Side-chain changes in a minibinder against a STAS domain-containing protein

The binder covers a surface formed by one helix and the neighbouring strands of its target, a STAS domain-containing protein from Bacteroidota. The helix presents polar side chains at one end and a hydrophobic patch toward the other, and an arginine lies alongside on a strand. The binder is a 77-residue miniprotein with three helices. All structures here are computed, and each effect comes from comparing predicted interfaces rather than from measurement.

Target sequence: MALTITRQENTFKVEGQLNTATVSNFKTHLVLMLNCLSQITIDIDKVSKIDTSGLDAIKTLYNNAKAWNKHFAIVGEGCKDIYEELRLTSV

Starting binder sequence: DRAERYKALAKYLEKQLAKMIEEAKNDEERKEYIKKQLKILRSSFKEILKEGKFSKEEREYIEEMLKMIEEALEALA

A model of the two together, with the target as the first chain:
């Protein structure tokens, strides 16, 4: 039940699992950063599992970024599957 | 405008912090997890204040949010 977020400029490296126990703090942190920064990139290379709640949080961040005219990207192993599953477009 | 968005953002953070403090009351493991997450968030806010190009009003809201995080960490200590 652990998730770690490490920031380097506009890139947030996420480590652990995105699930119902961890998603709240993840979403809060990135909503706040997306509002303060011109763009954010989420690096999921070290994320071992993303359940439905994690996917919903990512979709929420993407939708907020689009509505706020901010850039939002997902990178790392498995990001293509997330883009396809949530039908996101690169922005 | 941007100032109004930051004001709403501070209200959002206030609500999330209250939830986190409530969750921590009856779960020591959850409390330690939340403390770690808030320390990471605090670091992010401190860094963007140094790096960012913010208006005076925007800086005041970000500093207010940073103070809210500090107070939450003290409450959880």
């Amino acid at each position: 039940m652990a998730l770690t977020i490490t920031r380097q400029e506009n890139t947030f490296k996420v480590e652990g699992q995105l699930n119902t126990a961890t998603v709240s703090n993840f979403k809060t942190h990135l909503v706040l950063m997306l509002n303060c920064l011109s763009q954010i990139t989420i690096d999921i290379d070290k994320v071992s599992k993303i359940d439905t709640s994690g996917l919903d949080a990512i979709k929420t961040l993407y939708n907020n970024a689009k509505a706020w005219n901010k850039h939002f990207a997902i990178v790392g192993e498995g990001c293509k599957d997330i883009y396809e599953e949530l039908r996101l477009t690169s922005v | 405008d941007r100032a109004e968005r930051y004001k709403a953002l501070a209200k959002y953070l206030e609500k999330q912090l209250a939830k986190m403090i409530e969750e921590a009351k009856n779960d020591e493991e959850r409390k330690e997890y939340i403390k770690k997450q808030l320390k990471i968030l605090r670091s992010s806010f401190k860094e963007i204040l140094k790096e960012g190009k913010f208006s005076k009003e925007e800086r005041e809201y970000i500093e207010e949010m940073l103070k809210m995080i500090e107070e939450a960490l003290e409450a959880l200590a």

Changes are made to the binder. Each variant is built on the current lead, initially the starting design, and compared with it.

The first variant changes arginine 5 to serine and serine 44 to aspartate. Arg5, in helix 1, grazes target Asn35 and Trp68, while Ser44, in helix 2, hydrogen-bonds to target His29 and rests against Met33. Computationally, this variant binds more favorably than the starting design, and it becomes the current lead with both changes. Ser5 makes no steady contact here, whereas Asp44 keeps the serine's partners and adds target Arg7. A carboxylate near that arginine plausibly helps, although neither change is tested alone.

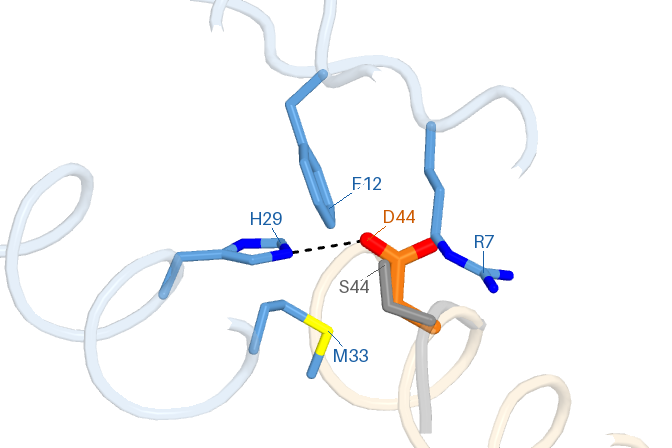
Serine 44 to aspartate near target Arg7, His29 and Met33, with the old side chain gray, the new one orange and target residues blue. The close-ups each come from a single predicted structure, whose polar contacts are dashed; some don't hold up in repeat predictions, and the text doesn't count them.

The next variant changes methionine 20 to arginine and aspartate 44 to glutamate. Met20, in helix 1, lies against target Asn25 and Thr28, and Asp44 meets Arg7, His29 and Met33. With both in place, the binder is predicted to fall far short of the current lead. No reliable bound arrangement emerges, so contacts cannot show whether the new charge or the longer acid is responsible.

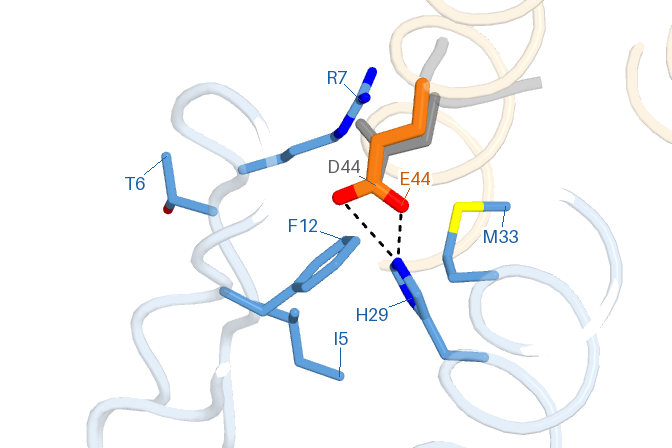
Aspartate 44 to glutamate, with target Arg7, His29 and Met33.

Leucine 9 to arginine is paired with phenylalanine 45 to tyrosine. Leu9, in helix 1, contacts target Leu32 and Asn35, and Phe45, in helix 2, covers Leu32 and Met33. The variant's predicted engagement with the target fades sharply. Arg9 leaves Leu32 and meets Asn35 and Trp68, while Tyr45 keeps the phenylalanine's partners and adds Cys36. Both changes bring polar groups to a hydrophobic patch, a likely source of the loss.

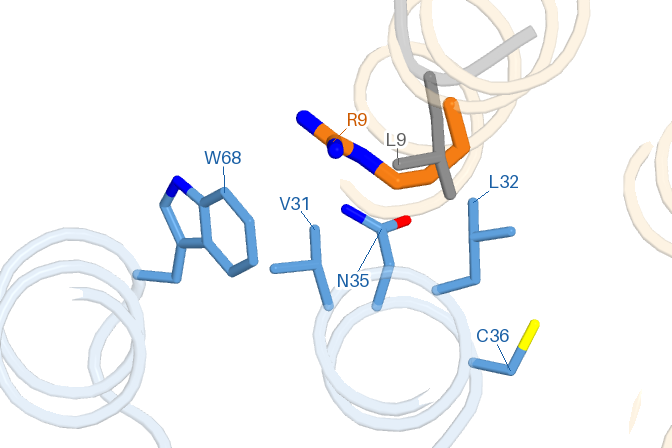
Leucine 9 to arginine, with target Leu32, Asn35 and Trp68.

In helix 2, glutamate 29 to lysine accompanies glutamate 47 to tyrosine. Glu29 has no steady target contact, and Glu47 forms a salt bridge with target Arg7. In the computed comparison, the variant binds less favorably than the current lead. Lys29 stays clear of the target, and Tyr47 lies against Arg7 and Glu9. Binder Asp44 gains a salt bridge to Arg7, but Glu51 loses its own, suggesting a net loss of charge pairing.

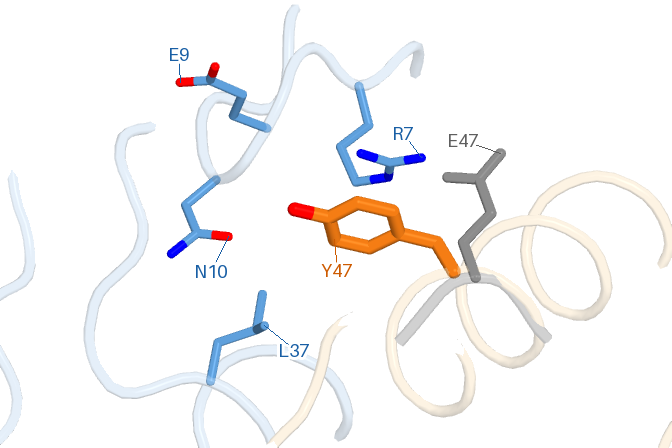
Glutamate 47 to tyrosine, with target Arg7 and Glu9.

Isoleucine 40 to leucine alters a helix 2 residue that rests against target His29. With leucine in place, the binder roughly matches the current lead in prediction and is not carried forward. Leu40 only brushes Thr4, Ile5 and His29, while binder Lys36 gains a hydrogen bond to Thr4 and some packing elsewhere lapses. The exact branching at this position seems to matter little.

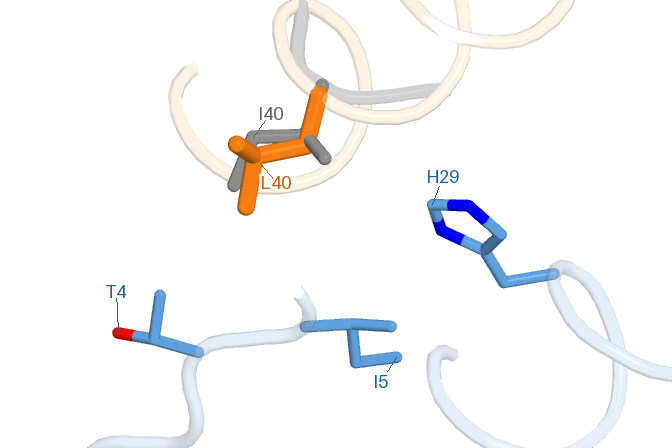
Isoleucine 40 to leucine, with target Thr4, Ile5 and His29.

Alanine 8 to arginine concerns a helix 1 position with no steady target contact. Modelled engagement with the target intensifies, and this variant becomes the current lead. Arg8 also makes no steady contact, and binder Leu41 loses its contact with target Leu32, so the contacts do not explain the gain.

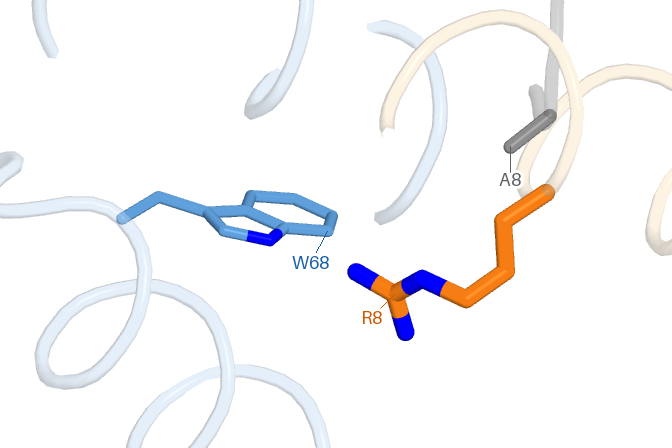
Alanine 8 to arginine, with target Trp68.

Methionine 20 to histidine replaces the flexible side chain lying against target Asn25 and Thr28. Computationally, the histidine variant binds less favorably than the current lead. His20 hydrogen-bonds to both residues and touches Ser24, but binder Tyr12 loses Thr28, and Ile48 loses Met33 and Leu37. The new hydrogen bonds, which must compete with water, may not repay the lost packing.

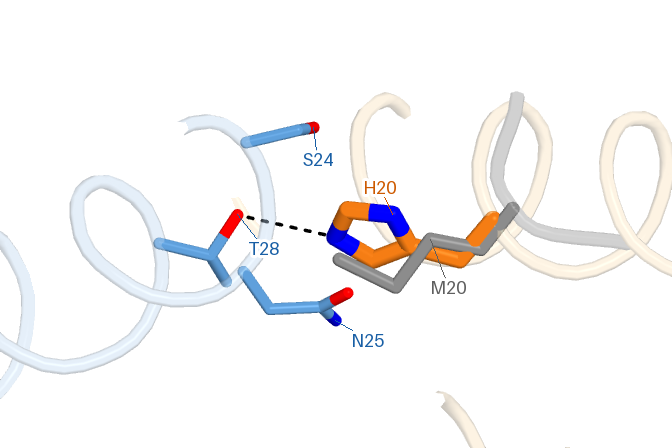
Methionine 20 to histidine, with target Ser24, Asn25 and Thr28.

Tyrosine 12 to proline is combined with phenylalanine 54 to isoleucine. Tyr12, in helix 1, covers target Thr28 and Val31, and Phe54, in a loop, grazes Cys36. With these changes, the binder is expected to underperform the current lead by a wide margin. Pro12 makes no steady contact, Ile54 still only grazes Cys36, and binder Met20 loses Thr28. Proline lacks the amide hydrogen a helix needs and may distort helix 1, though its effect is not isolated.

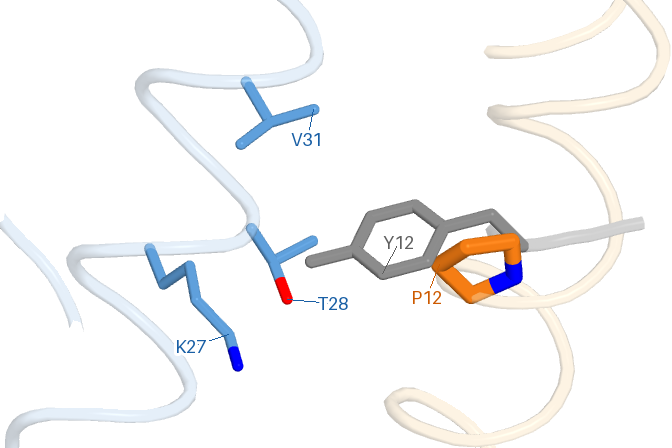
Tyrosine 12 to proline, with target Thr28 and Val31.

Another variant changes tyrosine 12 to phenylalanine and tyrosine 33 to leucine. Tyr12 contacts target Thr28 and Val31, while Tyr33, in helix 2, lies against the loop residues Ala2 and Thr22. Predicted engagement with the target drops steeply. Phe12 preserves the tyrosine's contacts, but Leu33 loses Thr22 and scarcely reaches Ala2. This points to position 33, where leucine may be too small to span the two loops.

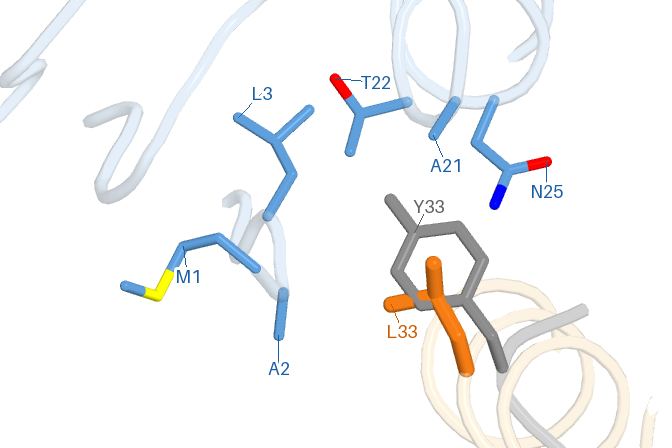
Tyrosine 33 to leucine, with target Ala2 and Thr22.

Tyrosine 12 to phenylalanine is then paired with tyrosine 33 to glutamate, replacing the same rings against target Thr28 and Val31 and against Ala2 and Thr22. Computationally, the variant binds far less favorably than the current lead. Phe12 again keeps its partners, whereas Glu33 only skims Met1, Ala2 and Leu3, and binder Arg30 loses its hydrogen bond to the Ala21 backbone. A carboxylate appears to be a poor substitute for the ring's broad face.

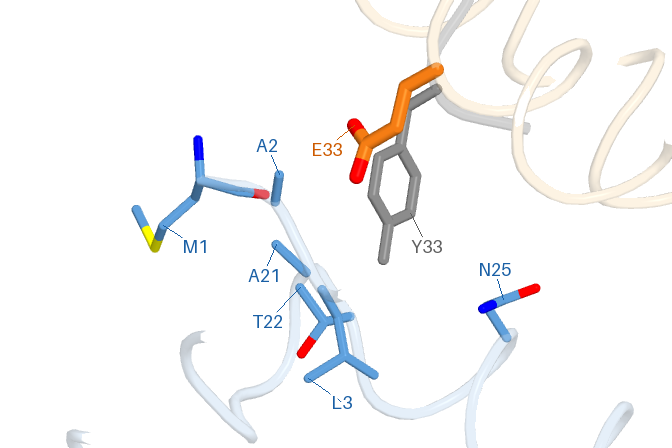
Tyrosine 33 to glutamate, with target Met1, Ala2, Leu3 and Thr22.

Phenylalanine 45 to lysine and glutamate 51 to lysine both fall in helix 2. Phe45 covers target Leu32 and Met33, and Glu51 forms a salt bridge with Arg7. With both lysines, the binder is predicted to perform far below the current lead. The model cannot place it on the target with confidence. A charge on the hydrophobic patch and repulsion from Arg7 are both plausible causes.

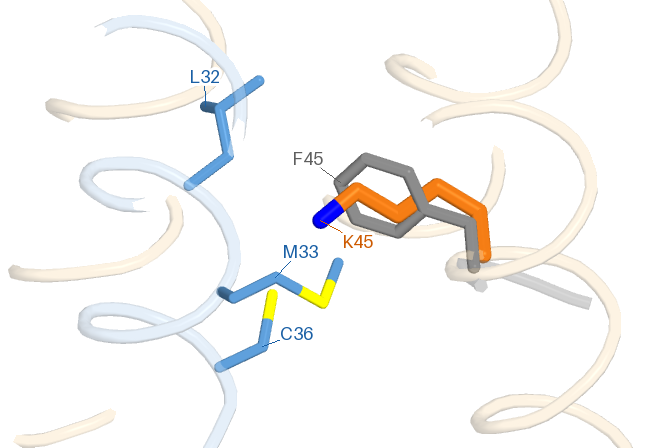
Phenylalanine 45 to lysine, with the variant laid onto the earlier design's pose beside target Leu32, Met33 and Cys36.

Leucine 13 to serine comes with leucine 41 to isoleucine. Leu13, in helix 1, contacts target Leu32, and Leu41, in helix 2, contacts His29. The variant's modelled engagement with the target weakens. Ser13 only brushes Val31, Leu32 and Asn35, while Ile41 retains His29 and adds Leu32. Binder Leu17 also reaches Leu32, but Leu9 loses it. A small polar residue probably covers this patch less well than leucine, although the isoleucine may contribute to the loss.

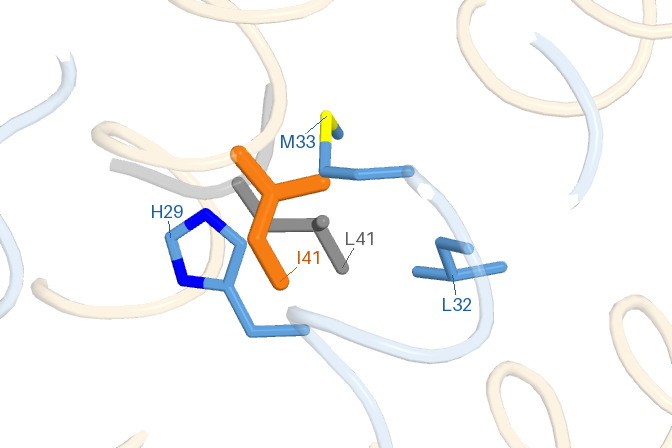
Leucine 41 to isoleucine, with target His29, Leu32 and Met33.

Leucine 13 to valine is tested with glutamate 47 to aspartate, shortening the side chains that meet target Leu32 and Arg7, respectively. By computation, this variant binds less favorably than the current lead. Val13 still touches Leu32, but binder Tyr12, Gln16 and Met20 all lose their packing against Thr28. Asp47 keeps its charge yet no longer forms the salt bridge. Reach may matter at either position.

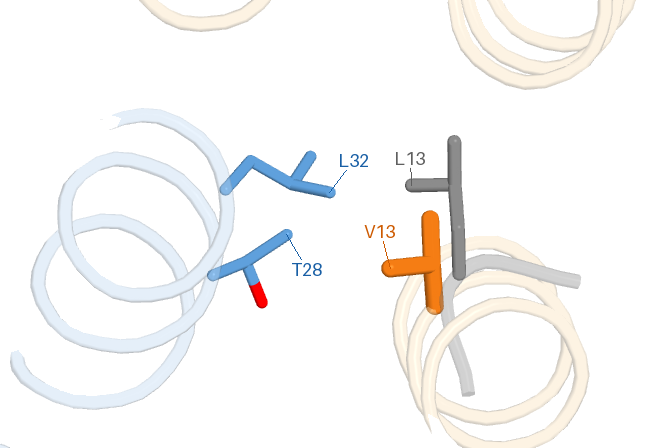
Leucine 13 to valine, with target Thr28 and Leu32.

Glutamine 37 to leucine replaces a helix 2 residue that hydrogen-bonds to the target's Leu3 backbone and lies against Asn25. With leucine in place, the binder greatly underperforms the current lead in prediction. Leu37 keeps only Asn25, and binder Tyr33 takes over the bond to Leu3. The shorter, branched side chain seems to give up its hold on the target's strand without making new contacts in return.

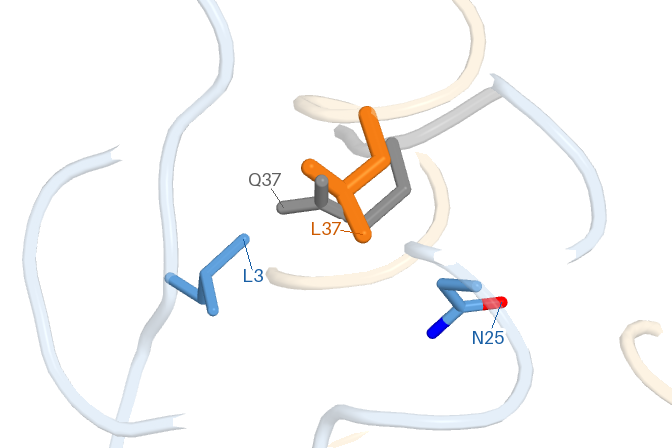
Glutamine 37 to leucine, with target Leu3 and Asn25.

Glutamine 37 to methionine is combined with methionine 65 to phenylalanine. Gln37 links target Leu3 and Asn25, and Met65, in helix 3, touches Leu32. Predicted engagement with the target strengthens, and the variant becomes the current lead with both changes. Met37 keeps Asn25 and extends to Thr4 and Ile5, Tyr33 bonds to the Leu3 backbone, and Phe65 covers Cys36 as well as Leu32. Methionine gives up the glutamine's hydrogen bond just as leucine does, so added packing is the likelier benefit, from either change or both.

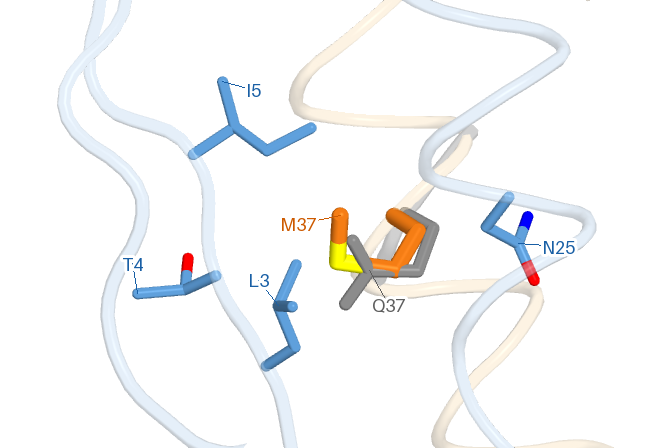
Glutamine 37 to methionine, with target Leu3, Thr4, Ile5 and Asn25.

Tyrosine 33 to glutamine removes a ring that now contacts target Ala2 and Thr22 and hydrogen-bonds to the Leu3 backbone. Computationally, the variant binds much less favorably than the current lead. Gln33 bonds to the Met1 backbone but keeps none of the tyrosine's contacts, and binder Met37 loses Thr4. This single change isolates position 33 and supports the inference, from leucine and glutamate, that the site needs a large ring.

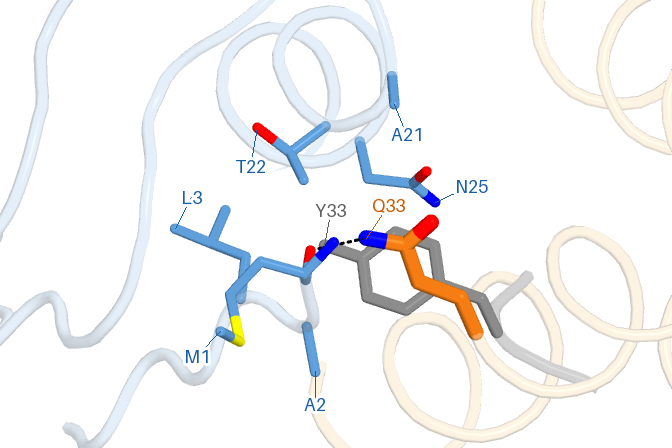
Tyrosine 33 to glutamine, with target Met1, Ala2, Leu3 and Thr22.

Methionine 37 to tyrosine exchanges the side chain lying against target Thr4, Ile5 and Asn25. With tyrosine there, the binder is predicted to trail the current lead by a large margin. Tyr37 keeps Ile5 and Asn25 but trades Thr4 for His29, and binder Tyr33 loses its bond to Leu3. Taken with the leucine result, this suggests a narrow space suited to a long, unbranched side chain.

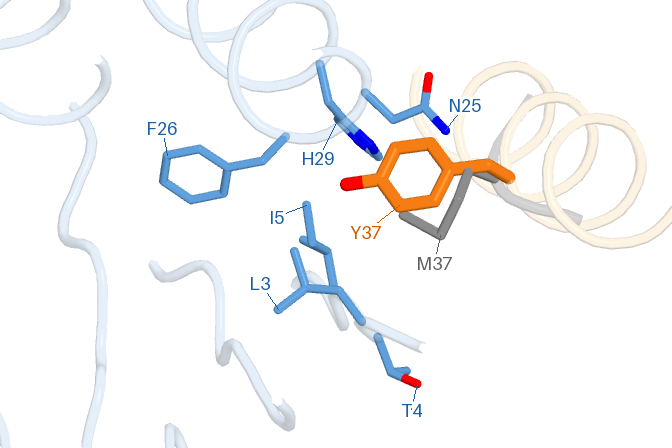
Methionine 37 to tyrosine, with target Thr4, Ile5, Asn25 and His29.

Tyrosine 12 to threonine replaces the ring over target Thr28 and Val31. Modelled engagement with the target remains about steady, and the current lead is retained. Thr12 makes no steady contact, and binder Gln16 also loses Thr28. The ring therefore seems dispensable, and the earlier loss with proline more likely reflects backbone disruption or the accompanying change at position 54.

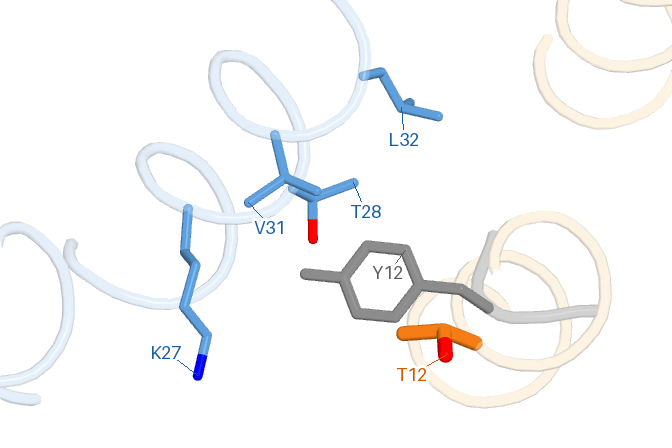
Tyrosine 12 to threonine, with target Thr28 and Val31.

The best design overall carries five changes: arginine 5 to serine, alanine 8 to arginine, glutamine 37 to methionine, serine 44 to aspartate and methionine 65 to phenylalanine. It is predicted to bind far more favorably than the starting design, and its interface is modelled with confidence. In this model, Ser5 also hydrogen-bonds to target Asn35.

Final binder sequence: DRAESYKRLAKYLEKQLAKMIEEAKNDEERKEYIKKMLKILRSDFKEILKEGKFSKEEREYIEEFLKMIEEALEALA

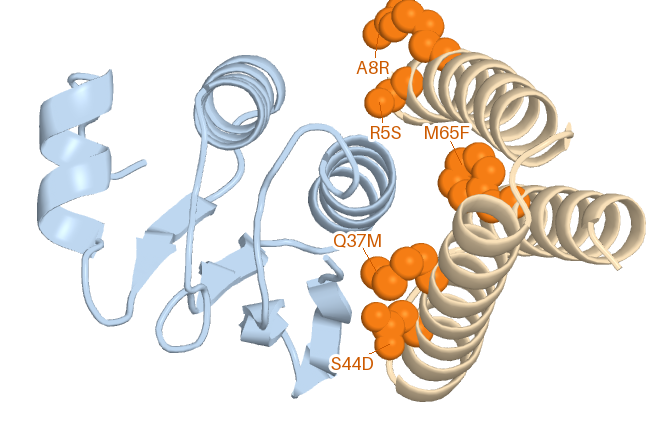
The final complex, with the target pale blue, the binder pale orange and side chains that differ from the start shown as orange spheres.

For this target, the predictions favor hydrophobic cover over Leu32, Met33 and Cys36, supplied by binder Leu9, Leu13, Phe45, Ile48, Ile62 and Phe65. They favor acids around target Arg7, with glutamates at binder positions 47 and 51 forming salt bridges and aspartate at 44 also bonding to His29. Near the target's amino terminus, they favor tyrosine at binder position 33 and a slender side chain at 37, with methionine present in the best design. Methionine is also preferred to histidine at position 20, whereas position 12 tolerates threonine and position 40 tolerates leucine.

The clearest changes to avoid, each predicted to be costly on its own, are glutamine at 33 and leucine or tyrosine at 37. Paired changes also argue, less directly, against polar or charged groups on the hydrophobic patch, a smaller residue at 13, proline within helix 1, and shortening or removing the glutamates that face target Arg7.